# Antibody substitutions against allophanate hydrolase

Target, bacterial allophanate hydrolase: MMSTNPAATRDAAPVQLPFIVSDVTALTANPDLIPWRRFREGVEIHQLYGSGDAGASAALLRYAPGASVPQHVHRGHEHIFVLTGSQSDERGHHRAGTLVVNTPGTRHSVSSAEGCIVLAIWEQPVVFI

Starting Fv, numbered sequentially along each chain: VH: EVQLVESGGGLVQPGGSLRLSCAASGFTITNSDMNWVRQAPGKGLEWVGEIRSKMVSYTTHYAESVKGRFTISRDDSKNSLYLQMNSLKTEDTAVYYCARFYWKPLSPKSEVLDMDPWGQGTTVTVSS VL: DIVMTQTPLSLSVTPGQPASISCKSSQSLTLFFGFTDLNWVLQKPGQSPQRLIYEASNRASGVPDRFSGSGSGTDFTLKISRVEAEDVGVYYCMQDSKLTTFGQGTKLEIK

Structure prediction before any mutation:
């Protein structure tokens, strides 16, 4: 019921149109062209869709070398596709080209010794603990 | 005591150059992003630019009004921040402050970005 | 760049009376997962700026209870419930999640 479609189309701002991000690999080759916002120490975020505070969302995340994200609980599926570099969690070391899927109710923390850029897609916001 | 102290301000003619320094004491700047902010007489605060920590390769960003003319640098071993100002214009007349970005813990699991401390400022006057 | 717009640009207030300052941003200041990157800063006469409010509504250490912040998204308010002589100065809203920007400032004076 938390749809972005029905309520937004009556007297509100226009419904967000479908969009295409062509050549995501080329974007990560010139990452300073991405309009990053600060998210955490050593971690930046670029929103693709969704508010990130309710419902589904997607973003690019950039970890500086040595950066980490503290333990959080997944309220829905979290999909992490590693675009460059690598990151590690309790299930191992994940290099570029790896898709990590975290299922509802699970938790992890993430670190990146060499730095990385990932595509993250969330069914629901995570809860930091 | 955590402190930032700016120096190097003065009177300079349009087209001239000036180099400002900012010395930190009571903390080390090594892990912090550092900023320059200025305030023209009778005007509000204007962000001039930043230099990020070593963690993000000392990346710099500048306000459009100074891009290409100002250069921010740092020397972590001397705990100091610098602003090189070239091709100065009368509109660059201001008090220049340095300030630290600091990720302030709110809890073991959350943090917020804070701009603290601020220096006392150094005055640059660009006048013919 | 995120443009921060304050109103009013000046206030003249009788001591003991309330004051209210509005700040609007050109883009939402909600960070991902519900955090809000809106700060209020006070510059007293002859002093460097000092932090009043962080994350829209949290008072910095040492800031009196008469200061409160509220708002979300793009609309924010700083309130002073009872203005005192020591509150004179220029109040700025600012964001720092994407290249720091300040509002124009609101000068508060006692009449």
């Amino acid at each position: 019921m938390m749809s972005t479609n029905p309520a937004a189309t009556r007297d509100a701002a226009p419904v967000q149109l479908p969009f295409i991000v062509s050549d995501v690999t080329a974007l990560t080759a010139n990452p300073d062209l991405i309009p990053w916002r600060r998210f955490r120490e050593g971690v930046e975020i670029h929103q693709l869709y969704g508010s990130g505070d309710a419902g589904a969302s997607a973003a690019l995340l950039r970890y500086a070398p040595g950066a980490s994200v503290p333990q959080h609980v997944h309220r829905g599926h979290e999909h992490i596709f590693v675009l460059t570099g690598s990151q590690s969690d309790e299930r191992g070391h994940h290099r570029a080209g790896t898709l990590v899927v975290n299922t509802p109710g699970t938790r992890h923390s993430v670190s990146s010794a060499e730095g990385c850029i990932v595509l993250a897609i969330w069914e629901q916001p995570v809860v930091f603990i | 005591e955590v402190q930032l102290v700016e120096s190097g301000g003065g009177l300079v003619q349009p087209g001239g150059s000036l180099r400002l320094s900012c010395a930190a004491s009571g903390f080390t700047i090594t892990n912090s992003d550092m900023n320059w902010v200025r305030q023209a007489p009778g005007k509000g605060l204007e962000w001039v630019g930043e230099i990020r920590s070593k963690m993000v390769s000392y990346t710099t960003h500048y306000a459009e009004s100074v891009k290409g003319r100002f250069t921010i640098s740092r020397d972590d071993s001397k705990n100091s921040l610098y602003l090189q100002m070239n091709s100065l214009k009368t509109e660059d007349t201001a008090v220049y402050y340095c300030a630290r970005f600091y990720w302030k813990p709110l809890s073991p699991k959350s943090e917020v970005l804070d701009m603290d401390p601020w220096g006392q400022g150094t005055t640059v006057t660009v006048s013919s | 760049d995120i443009v921060m717009t304050q109103t009013p640009l000046s206030l003249s207030v009788t001591p003991g009376q309330p004051a209210s300052i509005s700040c609007k941003s050109s883009q939402s200041l909600t960070l991902f997962f519900g955090f809000t990157d809106l700060n209020w800063v006070l510059q007293k006469p002859g002093q460097s700026p000092q932090r009043l409010i962080y994350e829209a509504s949290n008072r910095a250490s040492g800031v009196p209870d008469r200061f409160s912040g509220s708002g979300s998204g793009t609309d924010f308010t700083l309130k002073i419930s009872r203005v005192e002589a020591e509150d004179v100065g220029v109040y700025y809203c600012m964001q720092d999640s994407k290249l720091t920007t300040f509002g124009q400032g609101t000068k508060l004076e006692i009449k």

All structures and binding effects here are computed, not measured.

## CDR-L1 and the Ile45/Trp122 patch

The first design makes light-chain Phe32→Leu, where the ring touches target Phe39, Ile45, Gln47, Ser51, Gly52, Ser57 and Trp122. Compared with the start, predicted binding is much tighter. Leucine keeps Phe39, Ile45 and Trp122, while light-chain Gly34 gains a backbone hydrogen bond with target Gly52. A smaller hydrophobe may let the loop settle better. This becomes the template, the best design so far, against which subsequent substitutions are judged.

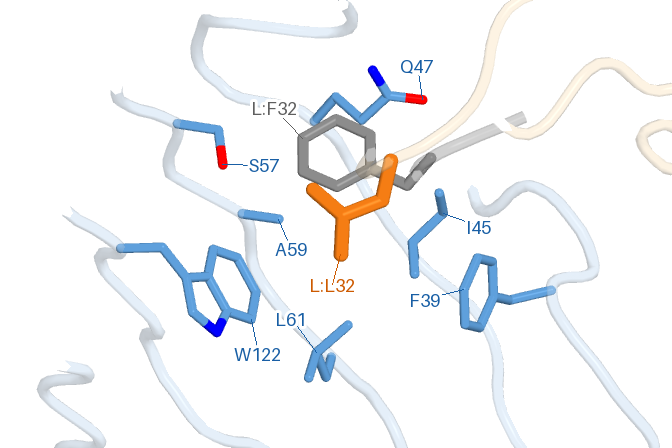
Light-chain Phe32→Leu (old side chain gray, new orange) near target Phe39, Ile45 and Trp122 (blue). These views use one predicted model apiece and draw its polar contacts as dashes; the text follows the consensus of the predictions, so the two can differ.

## Along CDR-H3

Heavy-chain Lys109→Pro replaces a residue with no consistent target contact. Predicted binding is lower, so the template stands. Proline finds no lasting partner either, and light-chain Phe35 loses target Phe39. The contacts offer no clear cause.

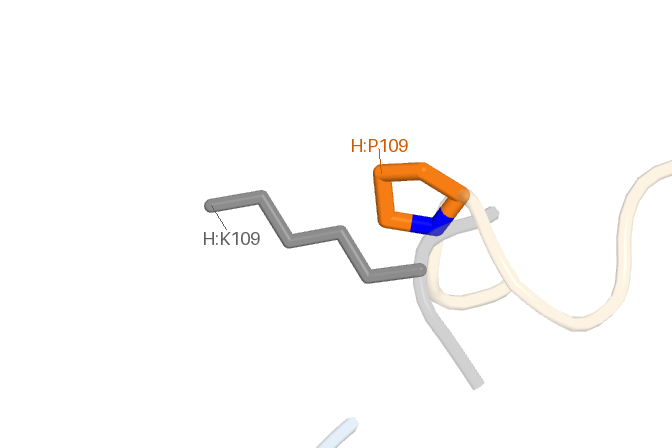
Heavy-chain Lys109→Pro, with no target residue near enough to draw.

Heavy-chain Lys104→Leu changes another lysine without a stable contact. The predicted effect is much weaker binding, and lysine stays. Leucine also makes no steady contact, while target Phe39 trades light-chain Phe35 for heavy-chain Trp103. Lysine might support the loop's shape, but that is conjecture.

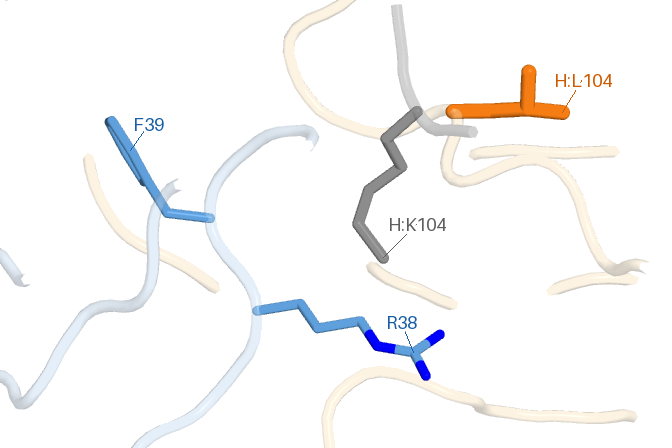
Heavy-chain Lys104→Leu with target Arg38 and Phe39.

Heavy-chain Leu106→Ile, again without a persistent contact to lose, is expected to be neutral for binding and is not kept. Isoleucine is equally unengaged, so moving a methyl branch probably matters little.

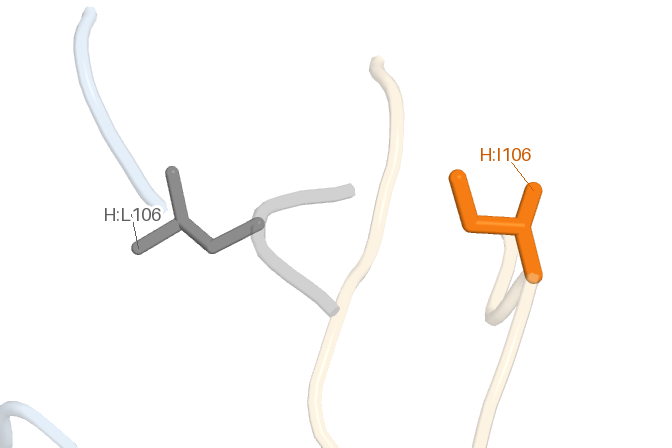
Heavy-chain Leu106→Ile, the old binder overlaid on the new pose, with no target residue in range.

## Around target Arg38 and Phe39

Heavy-chain Arg52→His alters a CDR-H2 arginine that forms a salt bridge with target Glu44 and lies against the like-charged Arg38. Predicted binding is much looser than the template's, and arginine stays. The variant cannot be placed reliably, but a shorter, mostly uncharged histidine would plausibly lose the bridge.

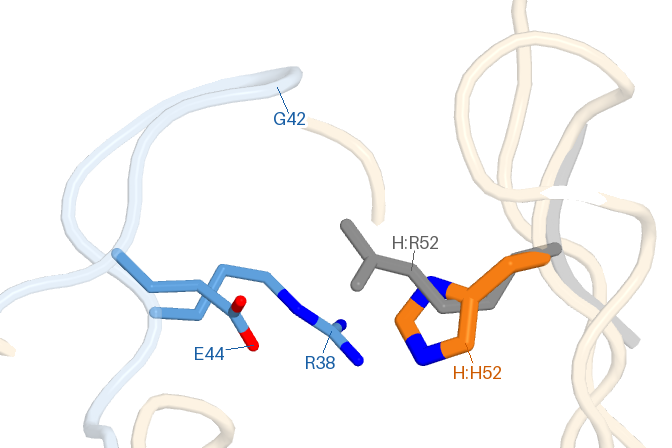
Heavy-chain Arg52→His overlaid on the template's pose, near target Arg38 and Glu44.

The next design combines heavy-chain Leu106→Thr and Ser107→Ile with light-chain Ser28→Asn and Phe35→Leu. The heavy-chain pair has no stable contacts; Ser28 has a backbone hydrogen bond to target Arg37, and Phe35 rests on target Phe39 and Phe128. Predicted binding is much lower, and none is kept. No dependable pose emerges. Lost aromatic packing is one possibility, but no substitution is isolated.

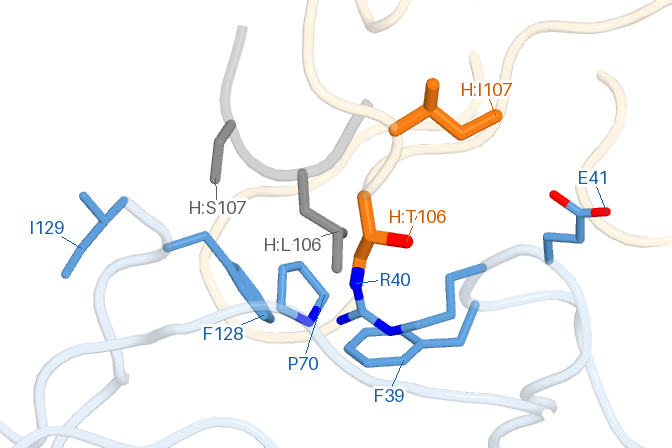
Heavy-chain Leu106→Thr and Ser107→Ile with target Phe39, Arg40 and Phe128.

Heavy-chain Phe101→Leu replaces a CDR-H3 ring that makes no regular target contact. The computed effect is stronger binding, making this the template. Leu101 and heavy-chain Leu113 now both meet target Arg38, and heavy-chain Trp103 reaches Phe39. The smaller residue may help the loop close around the arginine, whose hydrocarbon stem suits nonpolar neighbors.

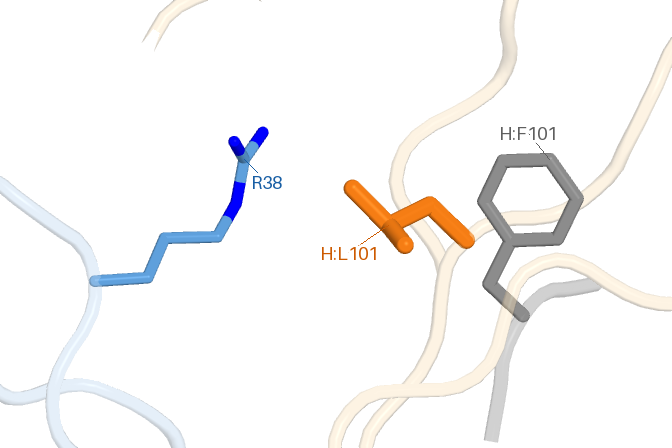
Heavy-chain Phe101→Leu beside target Arg38.

Light-chain Phe33→Tyr adds a hydroxyl to a ring lying among target Phe39, Trp122, Pro125 and Val126, its backbone bonded to Gly52. This is predicted to be detrimental to binding, so phenylalanine stays. Tyrosine hydrogen-bonds to Trp122 and touches Phe128, but light-chain Gly34 loses its own bond with Gly52. Fitting a polar group into this hydrophobic patch may cost more than the new bond repays.

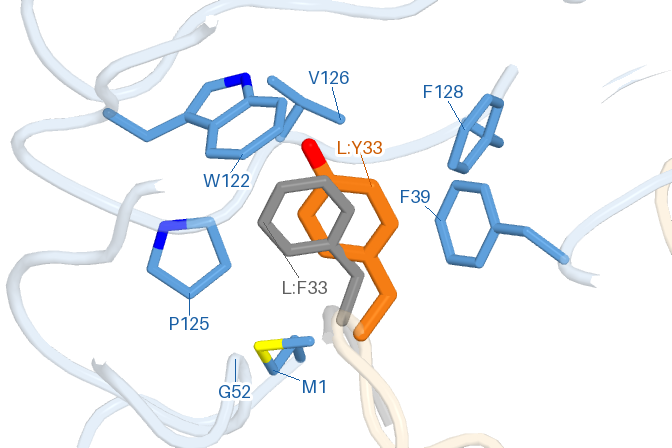
Light-chain Phe33→Tyr among target Phe39, Trp122, Pro125 and Val126.

## Across the heavy- and light-chain contacts

Heavy-chain Val56→Tyr, Lys109→Pro and Asp114→Ile arrive with light-chain Asp37→Phe. In the template, Val56 grazes target Ala64, Lys109 now touches Ile129, and neither aspartate has a steady target partner. The combination produces tighter predicted binding and becomes the template.

Tyr56 lies against target Glu44 and Ala64, and Phe37 against Arg38 and Phe39. Pro109 meets target Pro70, Phe128 and Ile129, with a backbone hydrogen bond to Arg40; Ile114 remains unengaged. Broader packing probably helps, but credit cannot be divided, especially as Lys109→Pro alone fared worse in an earlier template.

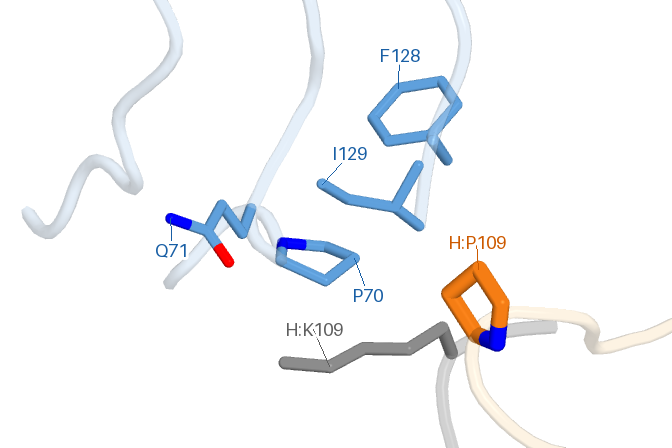
Heavy-chain Lys109→Pro near target Pro70, Phe128 and Ile129.

Another design joins heavy-chain Arg52→Glu and Leu101→Glu with light-chain Leu32→Ser and Ser97→Glu. Arg52 pairs with target Glu44, Leu101 touches Arg38, Leu32 covers the Ile45/Trp122 patch, and Ser97 hydrogen-bonds to target Arg37 and Arg38. Predicted binding is much lower, leaving the template unchanged. Glu101 and Glu97 form salt bridges with target Arg38 and Arg37 respectively, but the Glu44 bridge disappears and Ser32 makes only a hydrogen bond to target Gln47. The new charge pairs apparently cannot offset the losses.

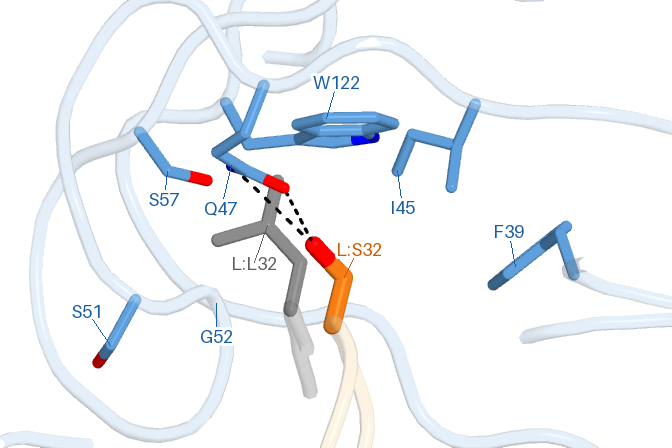
Light-chain Leu32→Ser with target Ile45, Gln47 and Trp122.

## The target's Gly52 loop and C-terminus

Light-chain Gly34→Asn adds a side chain where the backbone bonds with target Gly52. Predicted binding gets neither stronger nor weaker, and glycine stays. Asparagine preserves that bond and leans on Gly52 and Asp53, extra contact that seems to add little.

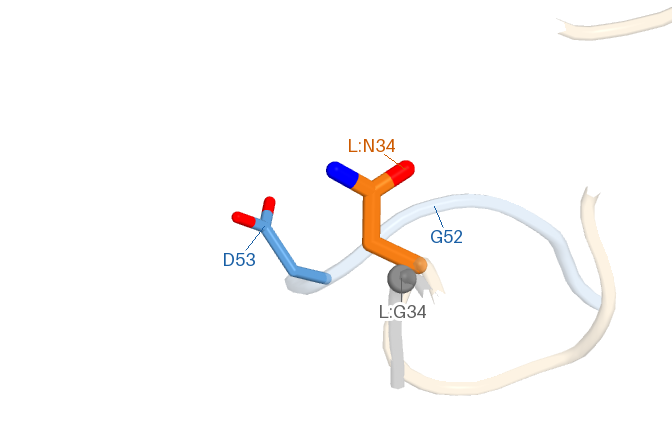
Light-chain Gly34→Asn beside target Gly52 and Asp53.

Heavy-chain Pro109→Ser changes the residue contacting target Arg40, Pro70, Phe128 and Ile129. It is expected to be neutral for binding, and the template keeps proline. Serine retains Phe128 and Ile129 but loses Pro70 and the Arg40 hydrogen bond, suggesting those two are dispensable.

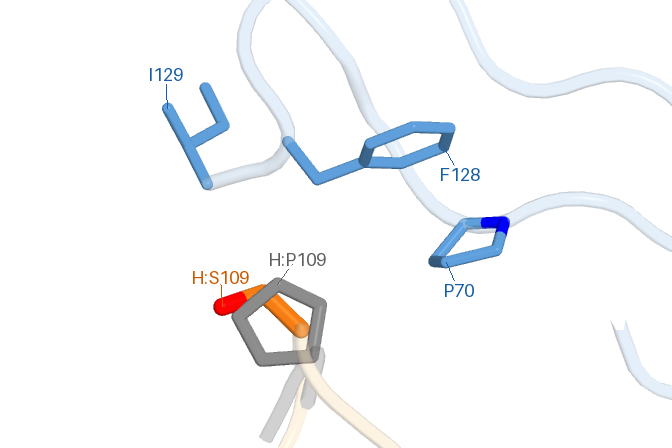
Heavy-chain Pro109→Ser with target Pro70, Phe128 and Ile129.

## CDR-L1 and its neighbors

Light-chain Ser28→Leu, Phe33→Lys, Gly34→Val and Ser97→Thr come together. Both serines hydrogen-bond to target Arg37, Phe33 occupies the Phe39/Trp122 patch, and Phe33 and Gly34 bond with the Gly52 backbone. Predicted binding is looser, so the template holds. Leu28 and Thr97 keep their backbone bonds, but Lys33 touches only target Asp53 and Val34 has no stable contact. Losing the ring's packing and both Gly52 bonds is a plausible cause, though the effects are not separated.

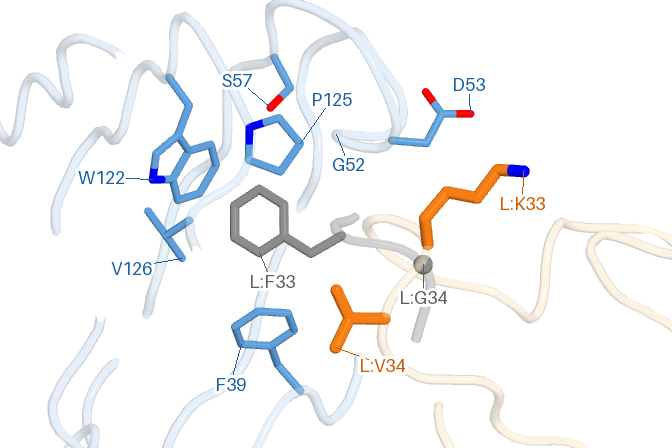
Light-chain Phe33→Lys and Gly34→Val near target Gly52, Asp53 and Trp122.

Heavy-chain Arg52→Tyr and Leu113→Val accompany light-chain Leu29→Asp and Leu31→Glu. Arg52 bridges to target Glu44, Leu113 touches Arg38, Leu29 brushes Arg37, and Leu31 rests on Arg37 and Gln47. Predicted binding is much lower, and the set is dropped. Without a trustworthy pose the new contacts are unknown, although every design replacing Arg52 shows a large predicted loss.

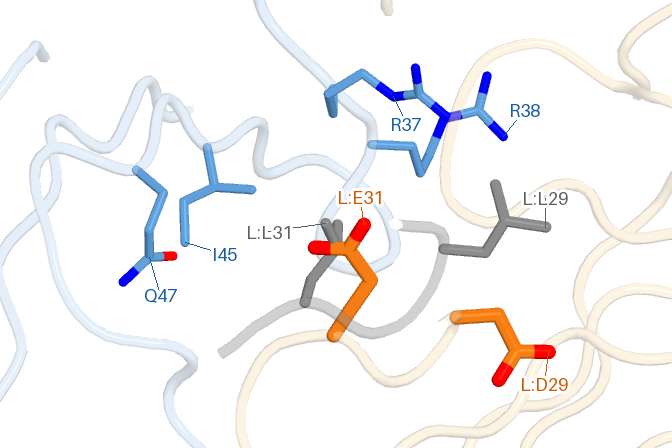
Light-chain Leu31→Glu and Leu29→Asp near target Arg37 and Gln47.

## The whole interface

The best design carries light-chain Phe32→Leu and Asp37→Phe with heavy-chain Val56→Tyr, Phe101→Leu, Lys109→Pro and Asp114→Ile. Its interface is confidently modelled, and its predicted binding is much stronger than the start's.

Its sequence: VH: EVQLVESGGGLVQPGGSLRLSCAASGFTITNSDMNWVRQAPGKGLEWVGEIRSKMYSYTTHYAESVKGRFTISRDDSKNSLYLQMNSLKTEDTAVYYCARLYWKPLSPPSEVLIMDPWGQGTTVTVSS VL: DIVMTQTPLSLSVTPGQPASISCKSSQSLTLLFGFTFLNWVLQKPGQSPQRLIYEASNRASGVPDRFSGSGSGTDFTLKISRVEAEDVGVYYCMQDSKLTTFGQGTKLEIK

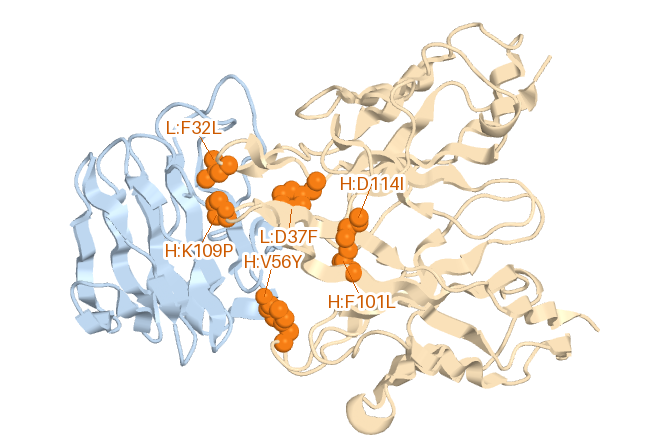
The final complex, target pale blue and binder pale orange, with side chains differing from the start as orange spheres.

The predictions favor surrounding target Arg38 with both charge and packing: heavy-chain Asp33 and Glu50 supply salt bridges, while Leu101, Trp103 and Leu113 supply nonpolar surface. They also favor arginine at heavy-chain 52, opposite target Glu44. The hydrophobic surface around target Phe39, Ile45 and Trp122 is predicted to prefer leucine at light-chain 32 and phenylalanine at 33, with the loop's backbone bonded to target Gly52. Aromatics at heavy-chain 56 and light-chain 37 are supported only as part of a group.

Heavy-chain Ile106 and Ser109 and light-chain Asn34 appear tolerated. The predictions argue against adding polarity at light-chain 32 or 33, trading established contacts for new salt bridges, and replacing heavy-chain Lys104 with leucine, even though that lysine has no steady target contact.